# Designing a Two-Helix Binder for a Phasin Surface

The target is a TIGR01841 family phasin from Pseudomonadota; phasins are best known for coating the storage granules of bacterial polyesters.

Target sequence: MAPKAKSHSTNGADTVESALYSGAEAVKDGFEKAIKGYDQMVAFGKDTAEAMIKSANAAGKGFETINSEVFSYTRKSIEESVVATKAIMGSKSVDQAIQLQSEYSKSAFETYVDELAKFQDMALAITKSAATPLQARVSAFVEMVRTH

The binder is a 93-residue miniprotein that lays two helices against the target's helices.

Starting design: LRKLLERQLEAQEAALELVEEADKEQKRAFRRVRRAADDDDDDFDDFFDASFSVFSSSIRSQAALFYTLGYFFLLHIYLLILLRKERRDDRRD

Folding the sequences together gives this model.
């Protein structure tokens, strides 16, 4: 039964050869996993930087719009104040002057409230535009942490 | 009374000119930032410098606008008080 003794030794040689291929494959798999992990970290950083740039661009455009509205509101408010002051100077009685001042104050308050609503709407829109690219990065970060 | 109203009008007109000048300066600053952003070159440092300059200038301008509006608000309150005092004096006759 020499084939059986050789088969046992051959089985031992096959086992060693299989272990060598398995060991080489395990090293190769570990290397591939490390490279994929590195690639994922690089891609995550690149995607995060792109999201930050998009968010900064959206915030910059929104800030420009808010700044323009602040100047527009201030200019209009001063112009209306000039008109009201001239009207009060031209009044014929103290009762008329009080009426003109009261009408101006009511109109100015209503404009102020309307402008606050516009600023709130603009701030919300800017926050949404800037936050949208970052939300995907928060989800990717959470997934990255959860897999580690 | 009339002297006070004339002084208030002069201040209001001067403030309006200052607001217009500041608005033009801010619009120019935003155009500089937009041009720097459109350049995909090594001008990234220029983009940051322009953005920081615009941000700093905008904060100072908004503070000035707030003080201006607050000043005129107080003037109008004072005017209202003076007008009501004058109405009381008329009624005592």
């Amino acid at each position: 039964m020499a084939p059986k003794a050789k088969s046992h030794s051959t089985n031992g040689a096959d086992t060693v050869e299989s272990a060598l291929y398995s060991g080489a494959e395990a090293v190769k798999d570990g290397f591939e996993k490390a490279i994929k992990g590195y690639d994922q970290m690089v891609a995550f950083g690149k995607d995060t930087a792109e999201a930050m740039i998009k968010s900064a661009n959206a915030a910059g455009k929104g800030f420009e719009t808010i700044n323009s509205e602040v100047f527009s509101y201030t200019r209009k408010s001063i112009e209306e104040s000039v008109v009201a002051t001239k009207a009060i100077m031209g009044s014929k009685s103290v009762d008329q002057a009080i009426q003109l001042q009261s009408e101006y104050s009511k109109s100015a308050f209503e404009t102020y409230v309307d402008e606050l609503a516009k600023f709130q709407d603009m701030a919300l829109a800017i926050t949404k535009s800037a936050a949208t690219p970052l939300q995907a990065r928060v989800s990717a970060f959470v997934e990255m942490v959860r897999t580690h | 009374l009339r002297k006070l109203l004339e002084r208030q009008l002069e201040a209001q007109e001067a403030a309006l000119e200052l607001v217009e000048e500041a608005d033009k300066e801010q619009k120019r600053a935003f155009r500089r930032v937009r041009r720097a952003a459109d350049d995909d070159d090594d001008d990234f440092d220029d983009f940051f410098d322009a953005s920081f300059s615009v941000f700093s200038s905008s904060i100072r301008s908004q503070a000035a606008l707030f003080y201006t509006l607050g000043y005129f608000f107080l003037l109008h309150i004072y005017l209202l008080i003076l007008l009501r005092k004058e109405r009381r004096d008329d009624r005592r006759d």

The chemical problem is a mixed surface. The target shows greasy and aromatic side chains (Phe63, Val70, Phe71, Ile78, Val82, Ile98), but among them sit hydroxyls (Thr74, Ser81, Thr85) and charges (Glu64, Arg75, Glu79, Lys86, Asp95). A binder must cover the first group without neglecting the others. Every structure and every verdict below is computed; no assay has tested any of them. Each design is compared with the parent, the best design so far.

## 1. F30Y/L65G

Problem: Explain whether the F30Y/L65G variant gains or loses affinity for the target compared with the parent.

Solution: It is predicted to lose affinity, so the parent stays. In the parent, Phe30 on helix 1 lies against the target's Phe63, Glu64 and Asn67, while Leu65 on helix 2 covers Val70, Phe71 and Thr74. The model finds no reliable placement for either replacement. Glycine has no side chain to replace leucine's greasy contacts, which may contribute, but the two edits are not separated.

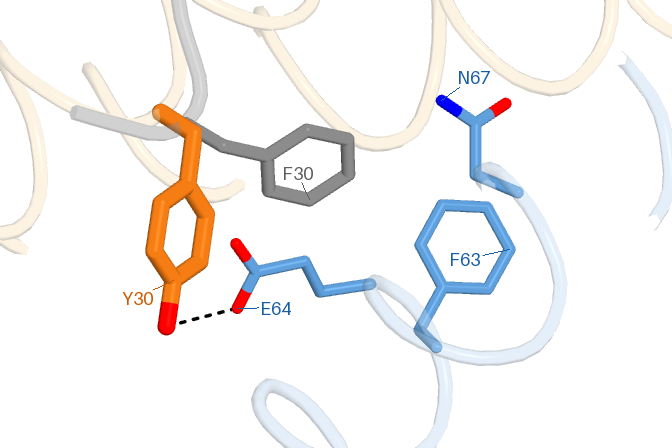
Close-up of F30Y, with the old side chain in gray, the new one in orange and target residues Phe63, Glu64 and Asn67 in blue. These views use one predicted model apiece and draw its polar contacts as dashes; the description keeps to bonds found in a majority of the models.

## 2. L16Y/F30W

Problem: Would L16Y/F30W, both on helix 1, help or hurt the interaction with the target?

Solution: Neither, really, by prediction; the parent stays. Leu16 touches the target's Arg75, Ile78 and Glu79, and Tyr16 keeps all three while adding a hydrogen bond to Glu79. Trp30 holds Phe63 and Glu64 but gives up Asn67. Small gains and losses perhaps cancel.

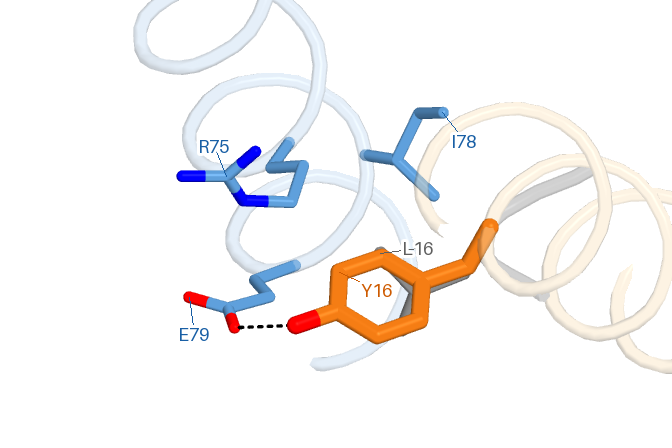
Close-up of L16Y beside target residues Arg75, Ile78 and Glu79.

## 3. Q12T/Q26K

Problem: Does Q12T/Q26K, again on helix 1, make this binder a better binder?

Solution: No, a worse one, according to the model, and the parent is kept. Gln12 hydrogen-bonds to the target's Ser81 and Thr85 and also rests on Val82; Gln26 lies on Phe71. Neither new side chain settles into a trustworthy position. Threonine is shorter than glutamine and may not reach the same partners, though Q26K could equally be to blame.

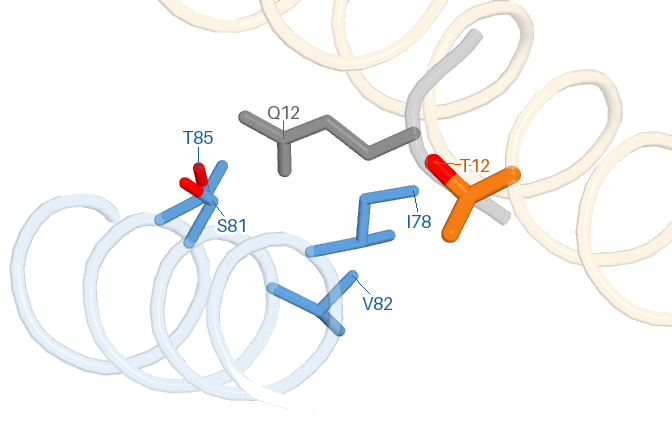
Close-up of Q12T with target residues Ile78, Ser81, Val82 and Thr85.

## 4. Q12E

Problem: Does Q12E favour binding or disfavour it?

Solution: It favours it, and the predicted gain is large. The design becomes the parent, carrying Glu12 forward. Glu12 keeps the contacts of Gln12: hydrogen bonds to the target's Ser81 and Thr85, and packing on Ser81 and Val82. Nearby, the binder's Leu9 now also meets Thr85, and Glu13 meets Val82. As the direct contacts are the same, the likeliest reason is the new negative charge, which may suit a site that includes Lys86.

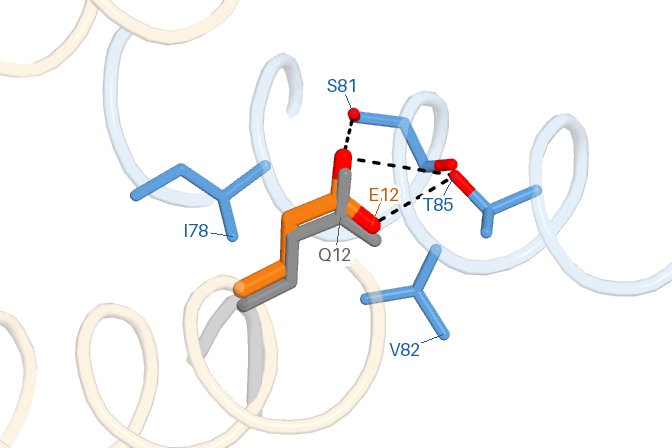
Close-up of Q12E with target residues Ile78, Ser81, Val82 and Thr85.

## 5. R2I/E6Q/L65Y/L83A

Problem: Explain how R2I/E6Q/L65Y/L83A changes binding to the target.

Solution: It erodes binding severely, the model predicts, and the parent stands. On helix 1, the side chain of Arg2 hydrogen-bonds to the backbone of the target's Met89, which Glu6 only grazes. On helix 2, Leu65 covers Val70, Phe71 and Thr74, and Leu83 covers Ala97 and Ile98. None of the four replacements has a dependable placement. Alanine offers less greasy surface than leucine, one plausible cost among several that cannot be told apart.

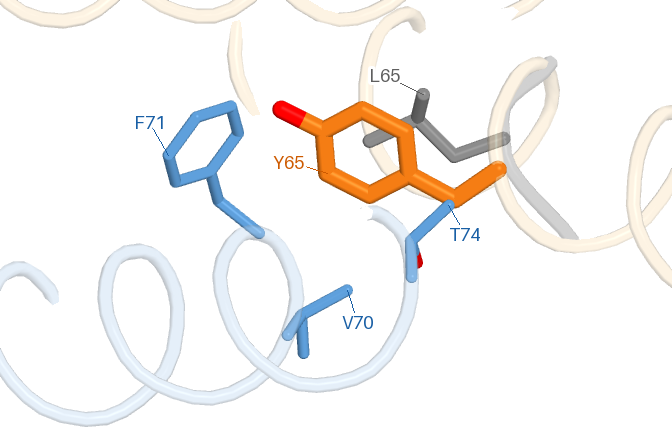
Close-up of L65Y with target residues Val70, Phe71 and Thr74.

## 6. F55I/L65N

Problem: Does the F55I/L65N variant, edited on helix 2, weaken or strengthen the association of the binder with the target?

Solution: It strengthens it, in the model's estimate, and both edits pass into the parent. Yet the contacts shrink. Phe55 sat on the target's Phe63, and Ile55 has no lasting contact; Asn65 keeps Phe71 and Thr74 but drops Val70. The binder's Ile59 and Glu13 lose contacts too. The contacts do not explain this gain, and neither edit can claim it alone.

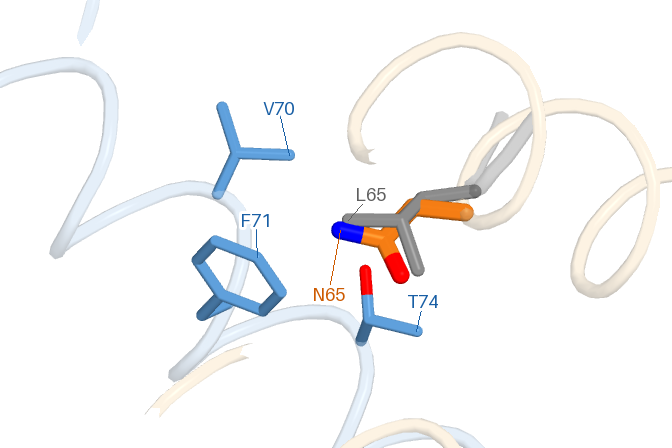
Close-up of L65N with target residues Val70, Phe71 and Thr74.

## 7. K3E/L5I/E21A/N65A

Problem: Explain whether the K3E/L5I/E21A/N65A variant gains or loses affinity compared with the parent.

Solution: Neither; affinity is predicted to be conserved, and the parent is unchanged. Positions 3 and 21 on helix 1 have no lasting contact with the target before or after. Ile5 keeps Met89 but loses Ile88, and Ala65 keeps Thr74 but loses Phe71. Elsewhere Glu13 regains Val82, Ile55 touches Phe63 and Phe66 reaches Val70, which may offset those losses.

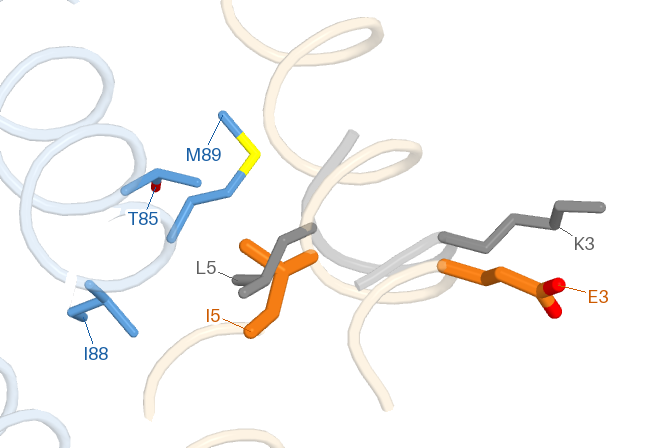
Close-up of L5I and K3E with target residues Thr85, Ile88 and Met89.

## 8. L16Y

Problem: Would L16Y help or hurt the interaction with the target?

Solution: Hurt, by prediction, so Leu16 remains in the parent. The contacts would suggest otherwise: Tyr16 still covers the target's Arg75, Ile78 and Glu79 and adds a hydrogen bond to Glu79, while the binder's Asp23 gains a salt bridge with Arg75. Nothing in the contacts accounts for the loss. The same edit, paired with F30W in an earlier parent, made no real difference.

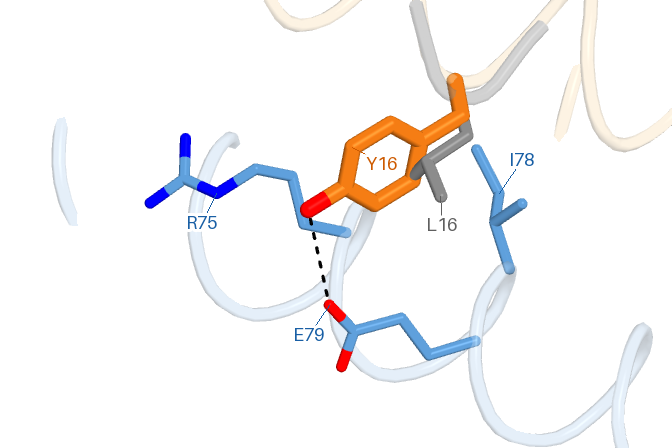
Close-up of L16Y with target residues Arg75, Ile78 and Glu79.

## 9. L5I/Q62M

Problem: Does L5I/Q62M make this binder a better binder?

Solution: Yes, it does, the model predicts, and both edits join the parent. On helix 2, Gln62 touches only the target's Val70, whereas Met62 meets Ile66, Asn67 and Val70. On helix 1, Ile5 keeps Met89 and gives up Ile88. Glu20 also forms a salt bridge with Arg75. A greasy methionine probably suits Ile66 and Val70 better than a polar glutamine, but the pair was tried together.

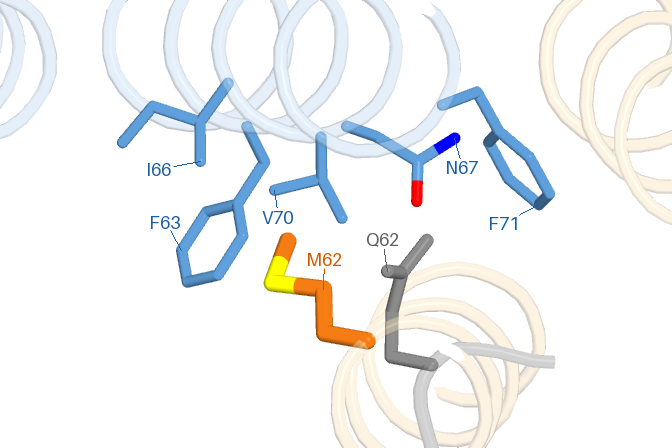
Close-up of Q62M with target residues Phe63, Ile66, Asn67, Val70 and Phe71.

## 10. E12Q/D23E

Problem: Does E12Q/D23E, on helix 1, favour binding or disfavour it?

Solution: It disfavours it, by the model's reckoning, and the parent keeps Glu12 and Asp23. Gln12 retains the hydrogen bonds to the target's Ser81 and Thr85 and the packing on Ser81 and Val82; Glu23 still lies on Phe71. What position 12 loses is its negative charge, which fits the gain seen when Q12E was made alone. D23E keeps its charge but may still contribute.

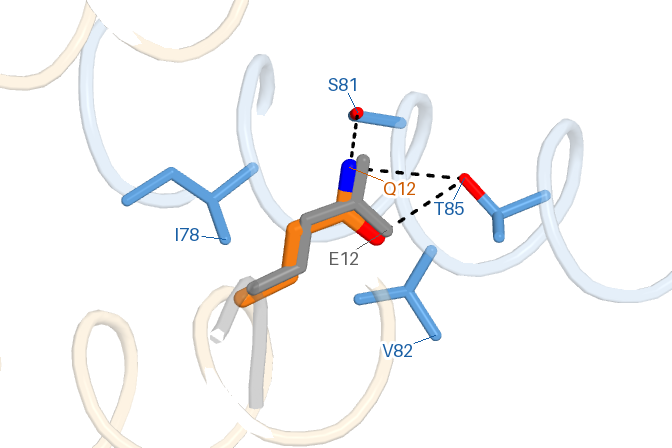
Close-up of E12Q with target residues Ile78, Ser81, Val82 and Thr85.

## 11. S58A

Problem: Explain how S58A changes binding to the target.

Solution: It leaves binding as is, on prediction, and the parent is retained. Ser58 on helix 2 makes only slight contact with the target's Asn67, and so does Ala58. With so little resting on this side chain, removing its hydroxyl probably costs little. The binder's Glu20 does lose its salt bridge with Arg75, without a visible penalty.

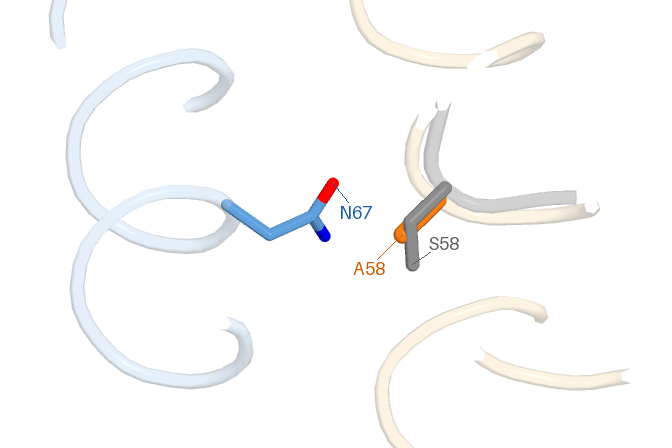
Close-up of S58A with target residue Asn67.

## 12. E12Y

Problem: Does the E12Y variant weaken or strengthen the association of the binder with the target?

Solution: It weakens it, and the predicted loss is large; Glu12 stays in the parent. Glu12 hydrogen-bonds to the target's Ser81 and Thr85 and rests on Val82. For Tyr12 the model offers no placement worth trusting. Tyrosine is bulkier and lacks the negative charge, and either change could be responsible.

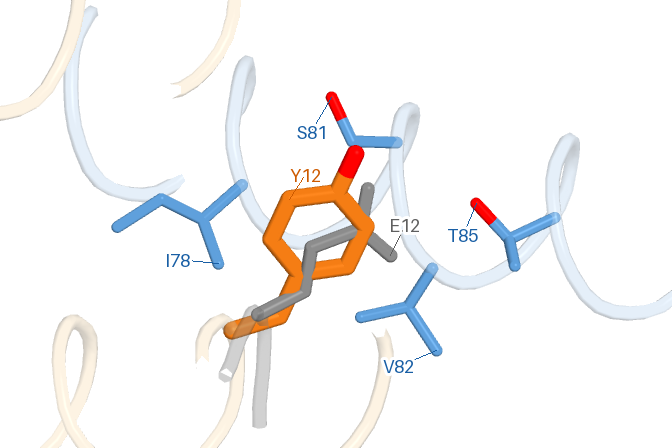
Close-up of E12Y with target residues Ile78, Ser81, Val82 and Thr85.

## 13. G70H/R84L

Problem: Explain whether the G70H/R84L variant, edited on helix 2, gains or loses affinity compared with the parent.

Solution: Neither; affinity is expected to hold steady, and the parent does not change. Position 70 has no lasting contact with the target either way. Arg84 merely brushes Ile98, while Leu84 packs against it, as greasy side chains tend to. The binder's Phe48 also picks up Met52, Ile53 and Ala56. Why these additions bring no gain is not evident from the contacts.

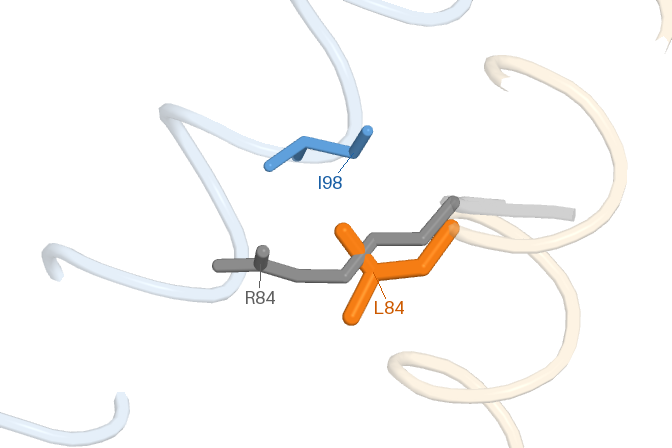
Close-up of R84L with target residue Ile98.

## 14. L69Y

Problem: Would L69Y, on helix 2, help or hurt the interaction with the target?

Solution: Hurt, and badly, in the prediction, so the parent keeps Leu69. Leu69 nestles on the target's Tyr73 and Thr74. Tyr69 abandons both and touches Ser77 and Tyr112 instead, and the binder's Glu12 loses its packing on Val82. The larger ring probably does not fit where leucine did.

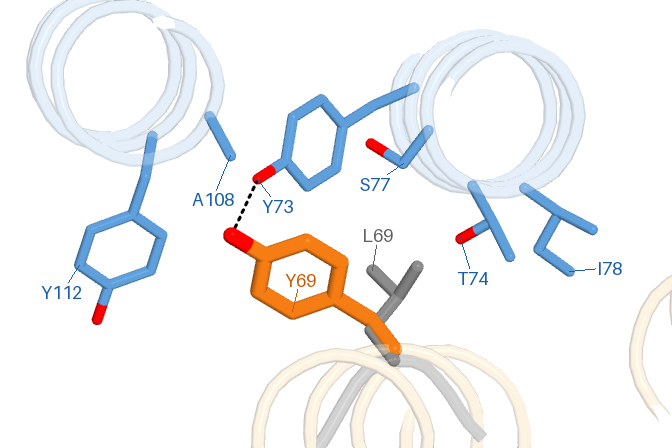
Close-up of L69Y with target residues Tyr73, Thr74, Ser77, Ile78, Ala108 and Tyr112.

## 15. T68I/L69V/G70H/L80Y

Problem: Does T68I/L69V/G70H/L80Y make this binder a better binder?

Solution: Yes, a better one by prediction, and all four helix 2 edits enter the parent. Thr68 only skims the target's Ile78, whereas Ile68 packs on it. Val69 keeps Tyr73 and Thr74, His70 gains packing and a hydrogen bond with Tyr112, and Tyr80 stays on Gln101. Greasy Ile68 against Ile78 is a sensible match, but the credit belongs to the group.

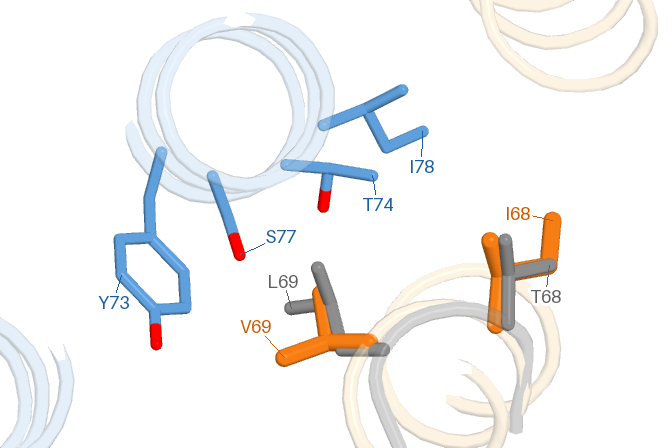
Close-up of L69V and T68I with target residues Tyr73, Thr74, Ser77 and Ile78.

## 16. F44W/L83V

Problem: Does F44W/L83V, on helix 2, favour binding or disfavour it?

Solution: It disfavours it, the model suggests, and the parent is kept. Phe44 lies on the target's Ile53, a contact Trp44 does not hold. Val83 keeps Ile98 but loses Ala97, perhaps because valine is smaller than leucine. His70 also loses Tyr112. The two edits' shares remain unknown.

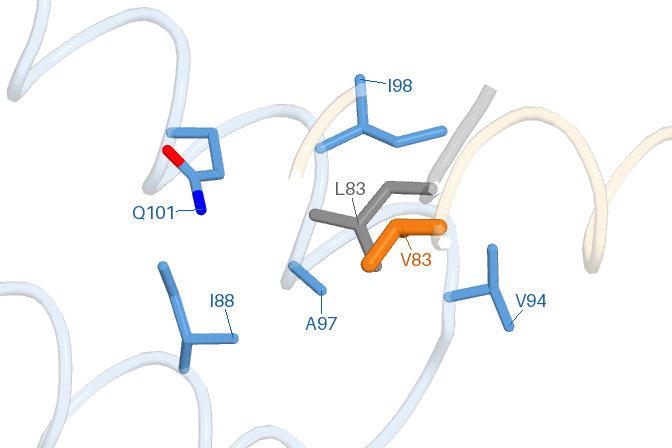
Close-up of L83V with target residues Ile88, Val94, Ala97, Ile98 and Gln101.

## 17. A50V/F72L

Problem: Explain how A50V/F72L, on helix 2, changes binding to the target.

Solution: It leaves binding as is, so far as the model can tell, and the parent stays. Position 50 has no lasting contact in either design. Phe72 lightly touches the target's Ile78 and Ser81; Leu72 packs on Ile78, as does the binder's Val19. Both side chains at 72 are greasy, which may be why the swap matters little.

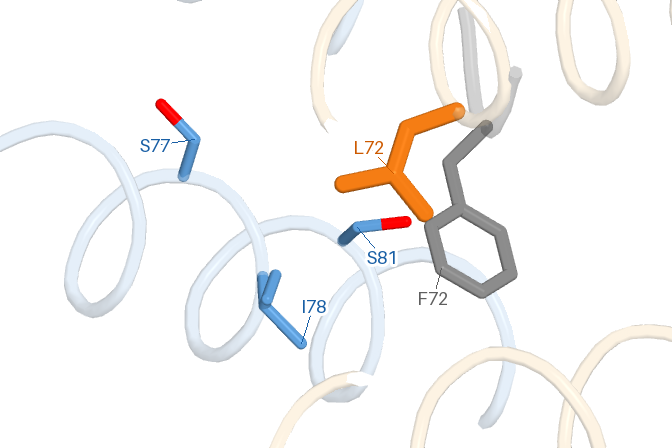
Close-up of F72L with target residues Ser77, Ile78 and Ser81.

## 18. E20I/D23L/I68R/F73I

Problem: Does the E20I/D23L/I68R/F73I variant weaken or strengthen the association of the binder with the target?

Solution: It weakens it, by prediction, and the parent stands. On helix 1, Ile20 still covers the target's Arg75 and no longer sets a like charge near Glu79, and Leu23 stays on Phe71. On helix 2, Arg68 barely reaches Ile78, and Ile73 loses Ala108 and Tyr112. A charged arginine is a poor match for Ile78, a likely part of the loss, though four edits share it.

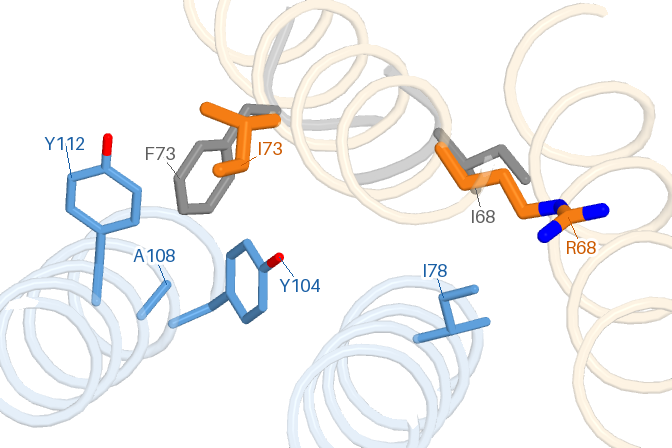
Close-up of F73I and I68R with target residues Ile78, Tyr104, Ala108 and Tyr112.

## The best design

The overall best is the design from section 15, predicted to bind far better than the start. It carries L5I, Q12E, F55I, Q62M, L65N, T68I, L69V, G70H and L80Y.

Final design: LRKLIERQLEAEEAALELVEEADKEQKRAFRRVRRAADDDDDDFDDFFDASFSVISSSIRSMAANFYIVHYFFLLHIYLYILLRKERRDDRRD

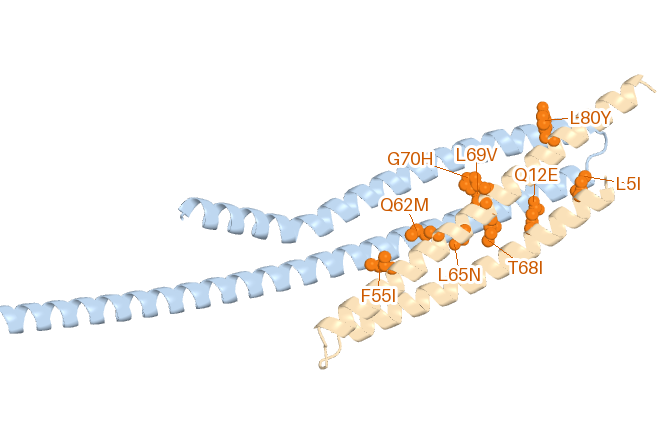
The whole final complex, with the target in pale blue, the binder in pale orange and the side chains that differ from the start as orange spheres.

## What this target wants from a binder

The predictions favour, most clearly, a glutamate at binder position 12, facing the target's Ser81, Val82 and Thr85. It gains strongly over glutamine when tested alone, and tyrosine there costs dearly; threonine and a return to glutamine also fall in losing designs, each with a partner edit.

Position 69 wants a compact greasy side chain against Tyr73 and Thr74. Leucine serves, valine sits in a winning group, and tyrosine alone is strongly disfavoured. Leucine looks safer than tyrosine at 16, although one paired test showed no difference.

Other preferences are less certain because edits came together. Methionine at 62 and isoleucine at 68 appear in gains, facing Val70 and Ile78. Asparagine at 65 also arrives with a gain, alanine there is neutral in company, and glycine and tyrosine appear only in losses. Leucine at 83 and phenylalanine at 44 and 73 are worth keeping, since their replacements occur only in losing groups. Positions 58, 72 and 84 seem tolerant.

Arg34 and Arg87, which pair with the target's Glu64 and Asp95, and His76, which hydrogen-bonds to Ser81 and Gln101, were never varied, so their value is inferred from contacts alone. What to avoid is losing the charge at 12, forcing a bulky ring into 12 or 69, or judging a design by its number of contacts: several designs here gain contacts without any predicted gain in binding.